Interviewer: The target is a UspA domain-containing protein from Halobacteria: MPRALVAIEDTDRDRDVLQRARTFAIGADIDLVVVALATPDEYEEVERTLDEIGRAEHTSYDEDAILEGLFGDVDDLAHEVLGDAVDYELRPVVADTSNQATSIVDIAQNTDCDHVFLAGVRRSPTKKAIFGDRAQQVILEFEGYVTVSMGR

The starting minibinder is: SNYNLDGLSKEEARRVIKKLYRKILQNIIAILELIDEGSERLAEEIKKNGDSDRAQALKAYLELLRENLEQAIEDFDDVIDLWYEYS

Designer: All structures and outcomes here are computed, and no experiment backs them.

Interviewer: With Asp6Glu, Asp75Asn and Leu82Val, is the binder predicted to hold on as well as before?

Designer: No, less well, so the starting design remains the template, our best so far. Glu6 reaches target Lys128 and Asn75 stays against target Phe131. The shorter Val82 keeps target Ile130 but loses Lys128, and binder Asp78 leaves Ile130. Thinner packing on this target loop may be the cost.

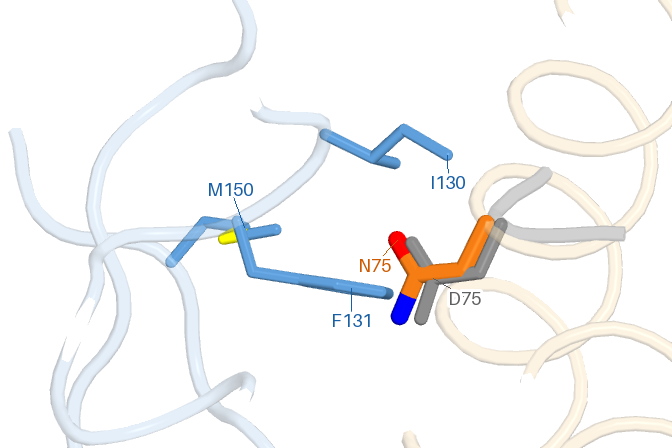
Asp75Asn near target Ile130 and Phe131, with the old side chain gray, the new orange and target residues blue. These views use one predicted model apiece and draw its polar contacts as dashes; a bond that most other predictions lack is treated as absent in the text.

Interviewer: Would Tyr3Phe, Ala60Glu and Asn68Asp strengthen predicted binding?

Designer: No, it would weaken greatly. Tyr3 lies along target Gln137, Leu140 and Glu141, hydrogen-bonding to Glu141 and, through its backbone, to Gln136. Phe3, lacking the hydroxyl, moves to target Phe131. Asp68 gains a salt bridge with target Arg20, and Glu60 remains peripheral. I suspect the displaced loop matters most.

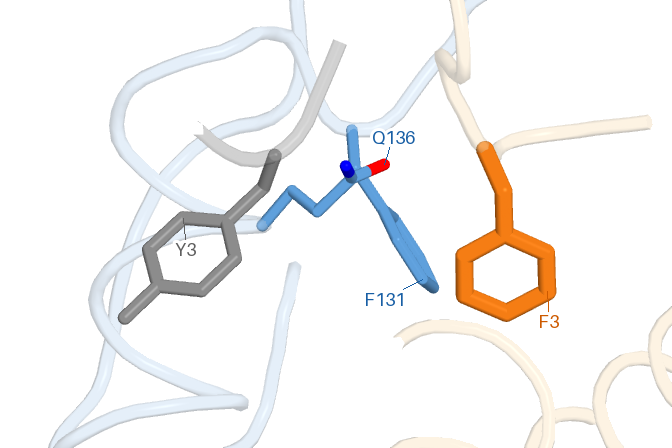
Tyr3Phe near target Phe131 and Gln136, with the old binder overlaid on the new pose.

Interviewer: Summarise the predicted effect of Lys23Tyr, Asn27Thr and Asp75Glu.

Designer: Greatly reduced binding, with no reliable placement of the binder. In the template's first helix, Lys23 hydrogen-bonds to the backbone of target Phe142 and Gly144, and Asn27 to that of target Val146. Removing these bonds together could explain it, though Glu75's share is unknown.

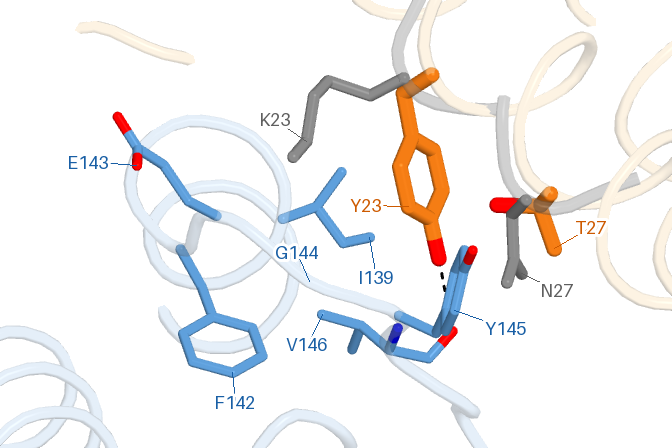
Lys23Tyr and Asn27Thr beside target Ile139 and Phe142 through Val146.

Interviewer: Are Tyr3Phe, Lys23Val and Leu64Gln tolerated without loss of predicted affinity?

Designer: No, much is lost, and the binder shifts. Phe3 again moves to target Phe131. Val23 touches target Ile139 but cannot make lysine's hydrogen bonds. In the second helix, polar Gln64 bonds to target Arg20's backbone but gives up leucine's contact with target Phe24. Any of these could contribute.

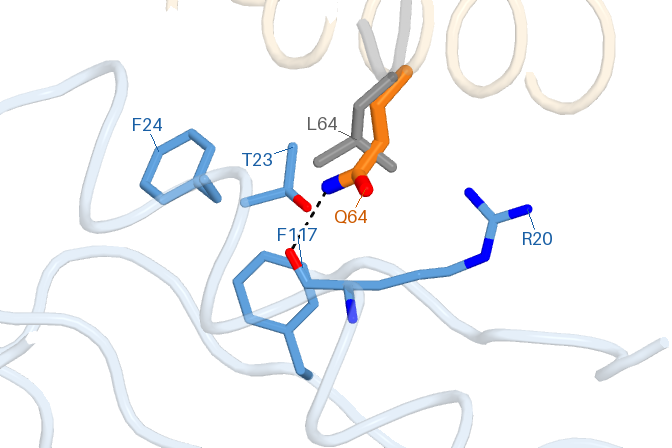
Leu64Gln among target Arg20, Thr23 and Phe24.

Interviewer: With Asn68His, Asp75Leu and Leu82Gln, does the modelled grip hold up?

Designer: No, it weakens. Yet His68 reaches target Phe117 and Thr147, Leu75 adds target Ile130 to its Phe131 contact, and Gln82 bonds to target Lys127's backbone. Position 82 loses target Lys128 and binder Asp78 loses Ile130, but the contacts don't clearly explain the decline.

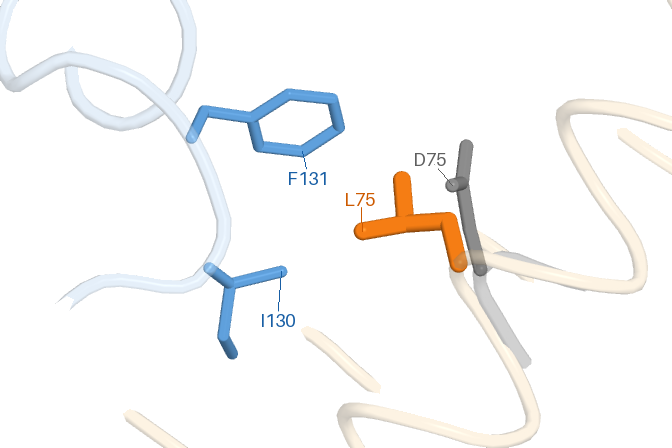
Asp75Leu beside target Ile130 and Phe131.

Interviewer: Would Leu20Met, Gln26Asn and Leu34Met make predicted binding stronger?

Designer: No, weaker. Met20 keeps target Gln136 and Leu140 and adds Phe131 and Ile139. Asn26 still only grazes target Tyr145, and Met34 still meets target Phe24. No lost contact accounts for this, although flexible methionines may cost more to hold in place.

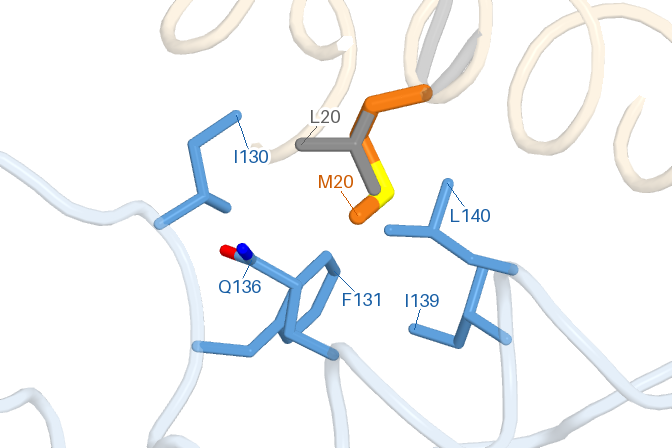
Leu20Met near target Phe131, Gln136, Ile139 and Leu140.

Interviewer: What is the predicted consequence of Tyr3Val, Asp75Glu and Glu85Ile?

Designer: Much weaker binding. Val3 loses tyrosine's packing and hydrogen bonds, probably because it is short and nonpolar. Glu75 stays on target Phe131, while Ile85 makes no lasting contact. Binder Asp78 and Val79 also leave target Ile130, and binder Lys23 loses its bond to target Gly144.

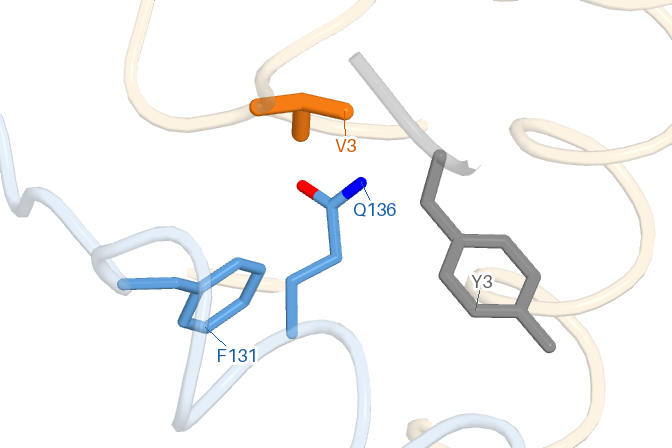
Tyr3Val near target Phe131 and Gln136, with the old binder superimposed on the new pose.

Interviewer: Does predicted affinity survive Asp6Glu, Asp75Asn and Phe76Leu?

Designer: Yes, it even improves, and this candidate becomes the template. Asn75 meets target Phe131 as aspartate did, while positions 6 and 76 make no stable target contact before or after. The contacts leave the gain unexplained. The first candidate shared Glu6 and Asn75, so their companions evidently matter, and Leu76 may act through the binder's own packing.

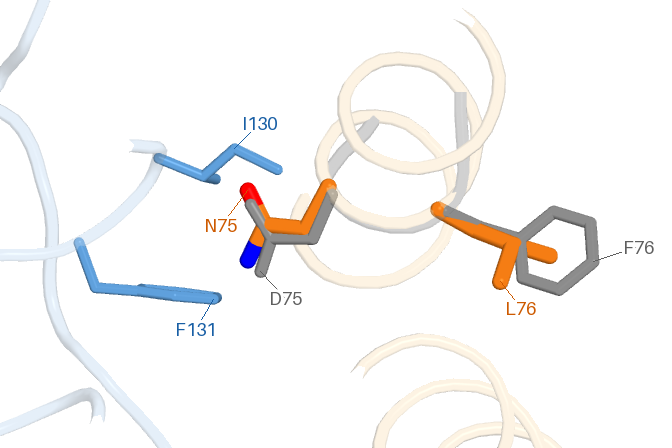
Asp75Asn and Phe76Leu with target Ile130 and Phe131.

Interviewer: With Asn27Val, Ile31Asn and Leu82Val, is the binder expected to hold on as well?

Designer: Yes, and better, so all three enter the template. Val27 trades a hydrogen bond to target Val146's backbone for nonpolar contact with target Tyr145. Asn31 makes no lasting target contact, and Val82 keeps target Ile130. Binder Leu5, Asn68 and Val79 gain target Lys128, Thr147 and Phe131 respectively, suggesting a better overall fit. Val82 also appeared in a weaker candidate, so context counts.

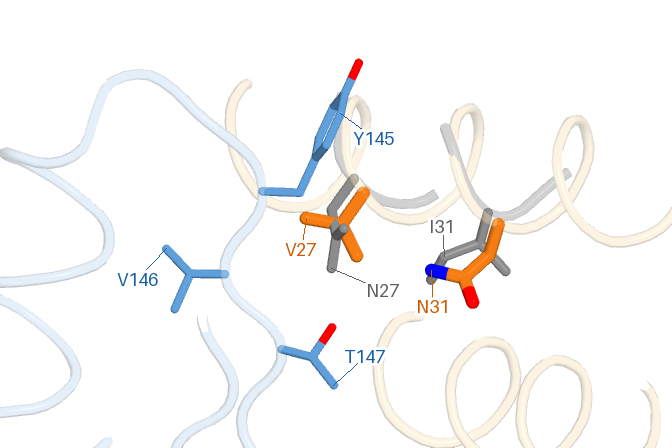
Asn27Val and Ile31Asn with target Tyr145, Val146 and Thr147.

Interviewer: Would Ala30Val, Leu32Ile and Glu44Ala strengthen modelled binding?

Designer: No, it would stay about the same, and the template stands. Val30 rests against target Tyr145 as alanine does, and positions 32 and 44 don't engage the target. Binder Glu67 gains a salt bridge with target Arg152, without evident net benefit.

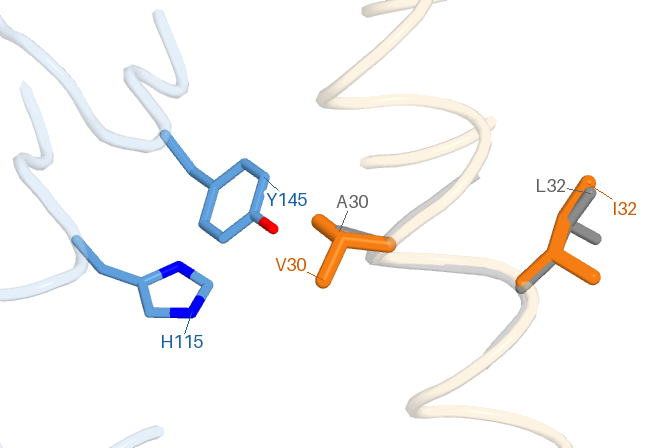
Ala30Val and Leu32Ile with target His115 and Tyr145.

Interviewer: Summarise the computed effect of Lys23Tyr, Leu34Gly and Asn68His.

Designer: Sharply reduced binding. Tyr23 bonds to target Val146's backbone but abandons Phe142 and Gly144. Gly34 has no side chain to cover target Phe24 and may loosen the helix, while His68 keeps target Thr147. Lysine's long reach and hydrogen-bonding tip seem hard to replace, though no candidate tests that alone.

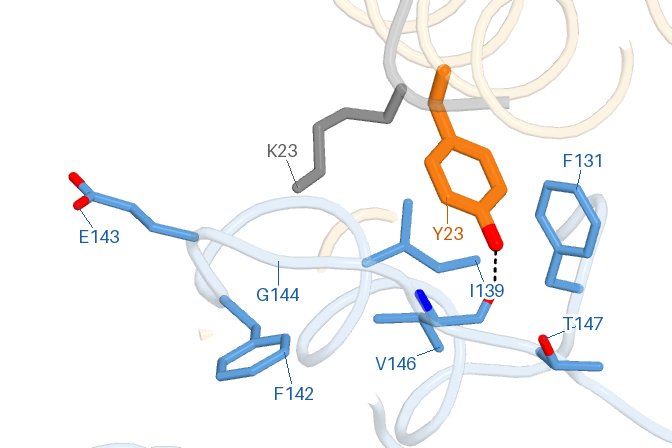
Lys23Tyr near target Ile139, Phe142, Gly144 and Val146.

Interviewer: Are Tyr3Phe, Glu6Ile and Tyr61Phe tolerated in the predictions?

Designer: No, affinity falls. Phe3 keeps target Gln136 but loses Gln137, Leu140 and Glu141. Ile6 drops the contact with target Lys128 that Glu6 makes in the current template. Phe61 preserves tyrosine's contacts with target Phe24, Gly27 and Ala28, so the binder's opening loop is the likelier cause.

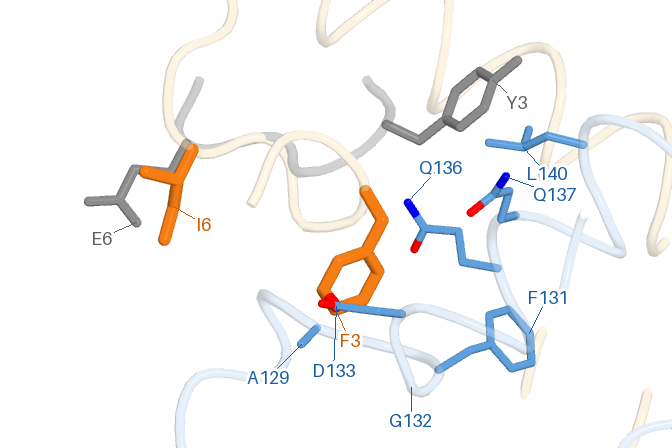
Tyr3Phe and Glu6Ile near target Phe131, Gln136, Gln137 and Leu140.

Interviewer: With Val27Glu, Arg41Leu and Tyr61Thr, does the predicted hold stay as firm?

Designer: No, it is far weaker, and the binder sits differently. Glu27 loses target Tyr145, Leu41 cannot make arginine's hydrogen bond to target Gly27's backbone, and Thr61 leaves the target helix around Phe24. Threonine is probably too small to cover what the ring does.

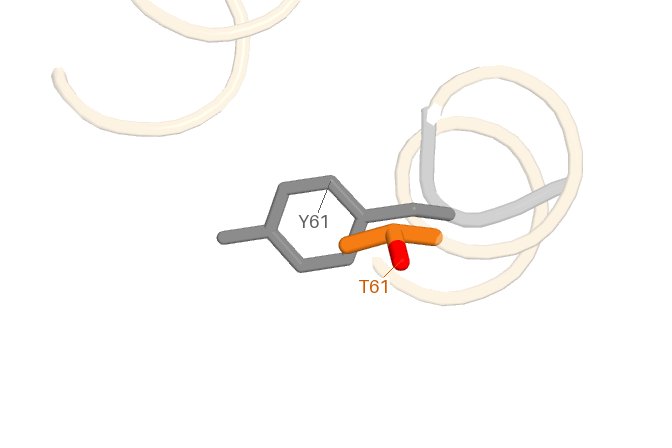
Tyr61Thr with the old binder overlaid on the new pose, and no target residue near enough to draw.

Interviewer: Would Asn4Trp, Ala30Trp and Leu64Trp increase predicted affinity?

Designer: No, it would drop steeply. Each gains contacts: Trp4 with target Lys128 and Gln136, Trp30 with target Phe24 and His115, and Trp64 with target Phe117 and Thr147. But binder Tyr3 loses target Gln137, Leu140 and its backbone bond to Gln136. The added bulk plausibly displaces a better interaction.

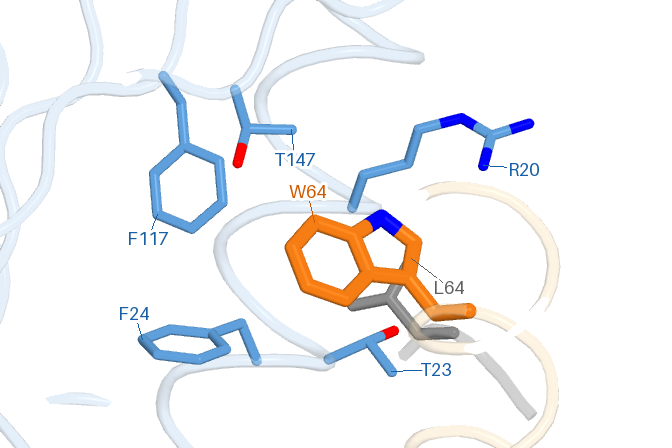
Leu64Trp among target Arg20, Phe24, Phe117 and Thr147.

Interviewer: What do the predictions make of Val27Asn, Asn68Asp and Val82Leu?

Designer: Essentially unaltered binding, so the template stays. Asn27 regains the bond to target Val146, Asp68 swaps target Thr147 for a salt bridge with Arg20, and Leu82 adds target Lys127. Meanwhile, binder Tyr3 and Lys23 lose their bonds to target Glu141 and Gly144 respectively. Gains and losses may cancel.

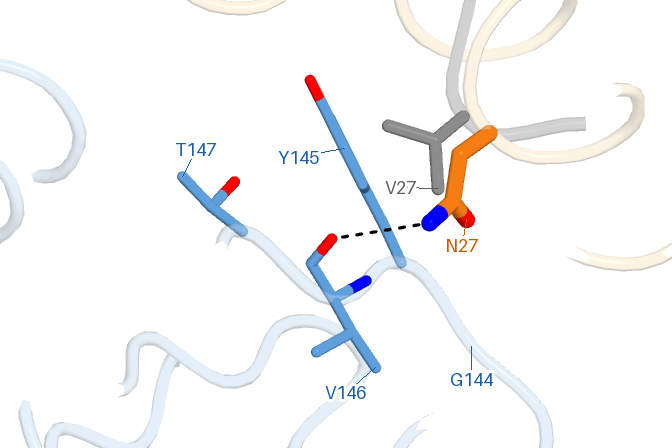
Val27Asn beside target Gly144 through Thr147.

Interviewer: Is predicted affinity preserved with Leu20Phe, Tyr61Thr and Glu85Leu?

Designer: No, the loss is large. Phe20 keeps most of leucine's partners, exchanging target Phe131 for Ile130, and position 85 stays out of contact. Thr61 only brushes the target helix, where binder Arg41 and Arg54 lose their bonds to the backbone of target Gly27 and Ile26. That again suggests position 61 needs its ring.

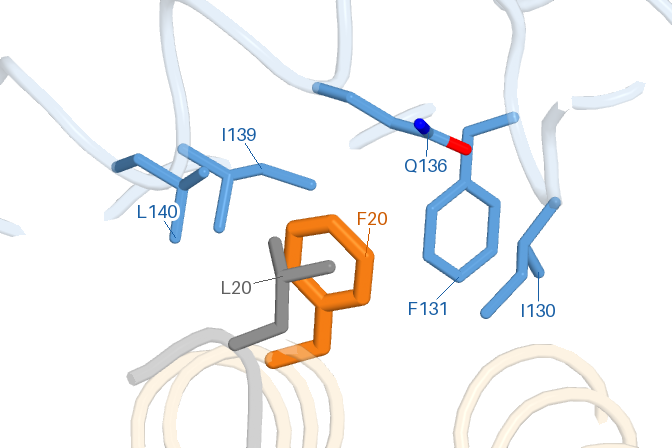
Leu20Phe among target Ile130, Phe131, Gln136, Ile139 and Leu140.

Interviewer: With Gly7Lys, Ala30Val and Leu34Arg, is the binder predicted to hold on as well?

Designer: Yes, and better, making this the template. Arg34 keeps leucine's contact with target Phe24 and adds a hydrogen bond to target His115, which suits a long chain with a polar tip. Lys7 makes no lasting contact. Val30 stays on target Tyr145, where binder Gln26 arrives and Val27 departs. Since Val30 appeared in a neutral candidate, Arg34 is a plausible contributor, but it isn't isolated.

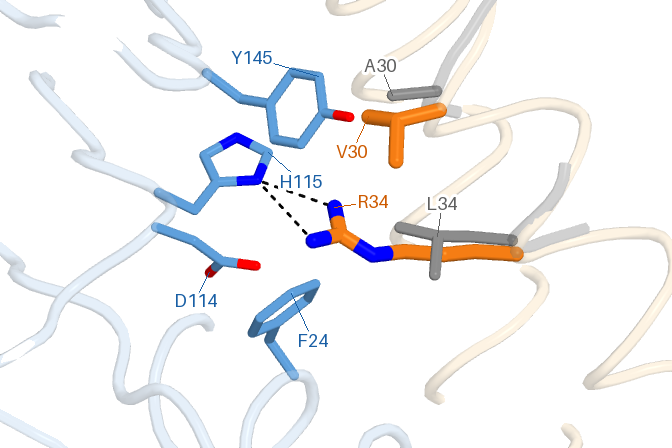
Leu34Arg and Ala30Val near target Phe24, His115 and Tyr145.

Interviewer: Which design is best overall?

Designer: This last candidate, with a confidently modelled interface and far better predicted binding than the start. It carries Asp6Glu, Gly7Lys, Asn27Val, Ala30Val, Ile31Asn, Leu34Arg, Asp75Asn, Phe76Leu and Leu82Val: SNYNLEKLSKEEARRVIKKLYRKILQVIIVNLERIDEGSERLAEEIKKNGDSDRAQALKAYLELLRENLEQAIENLDDVIDVWYEYS

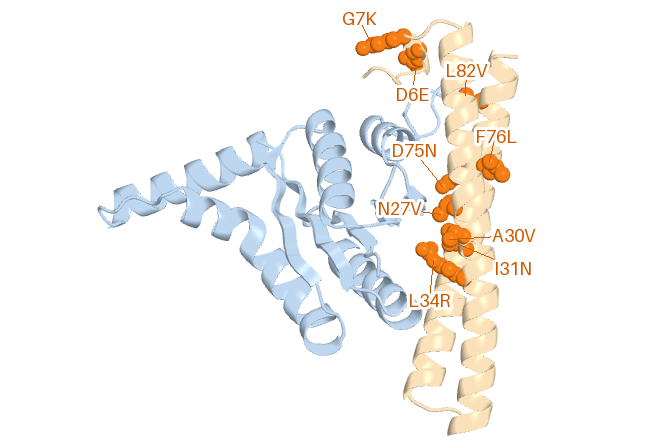
The final complex, with the target pale blue, the binder pale orange and side chains changed from the start as orange spheres.

Interviewer: What does this target want from a binder?

Designer: Substitutions always came in groups, so individual preferences are inferred. The predictions favor binder Tyr3 against target Gln136, Gln137, Leu140 and Glu141, with Leu20 covering the nonpolar patch at target Ile139 and Leu140. Binder Lys23 and Arg41 supply long hydrogen-bond donors to the target's backbone.

Around target Phe24, they favor an aromatic ring at binder position 61, leucine at 64 and arginine at 34, with Glu67 pairing with target Arg20. Target Tyr145 suits a small nonpolar side chain at binder position 30. Target Ile130 and Phe131 suit modest hydrophobic residues at binder positions 24, 79 and 82, alongside Asn75, which also bonds to target Val148's backbone in the final design.

They disfavor replacing binder Tyr3 or Lys23, shrinking position 61 to threonine, stripping position 34 to glycine, and crowding the interface with tryptophans, whose extra contacts come with much weaker predicted binding.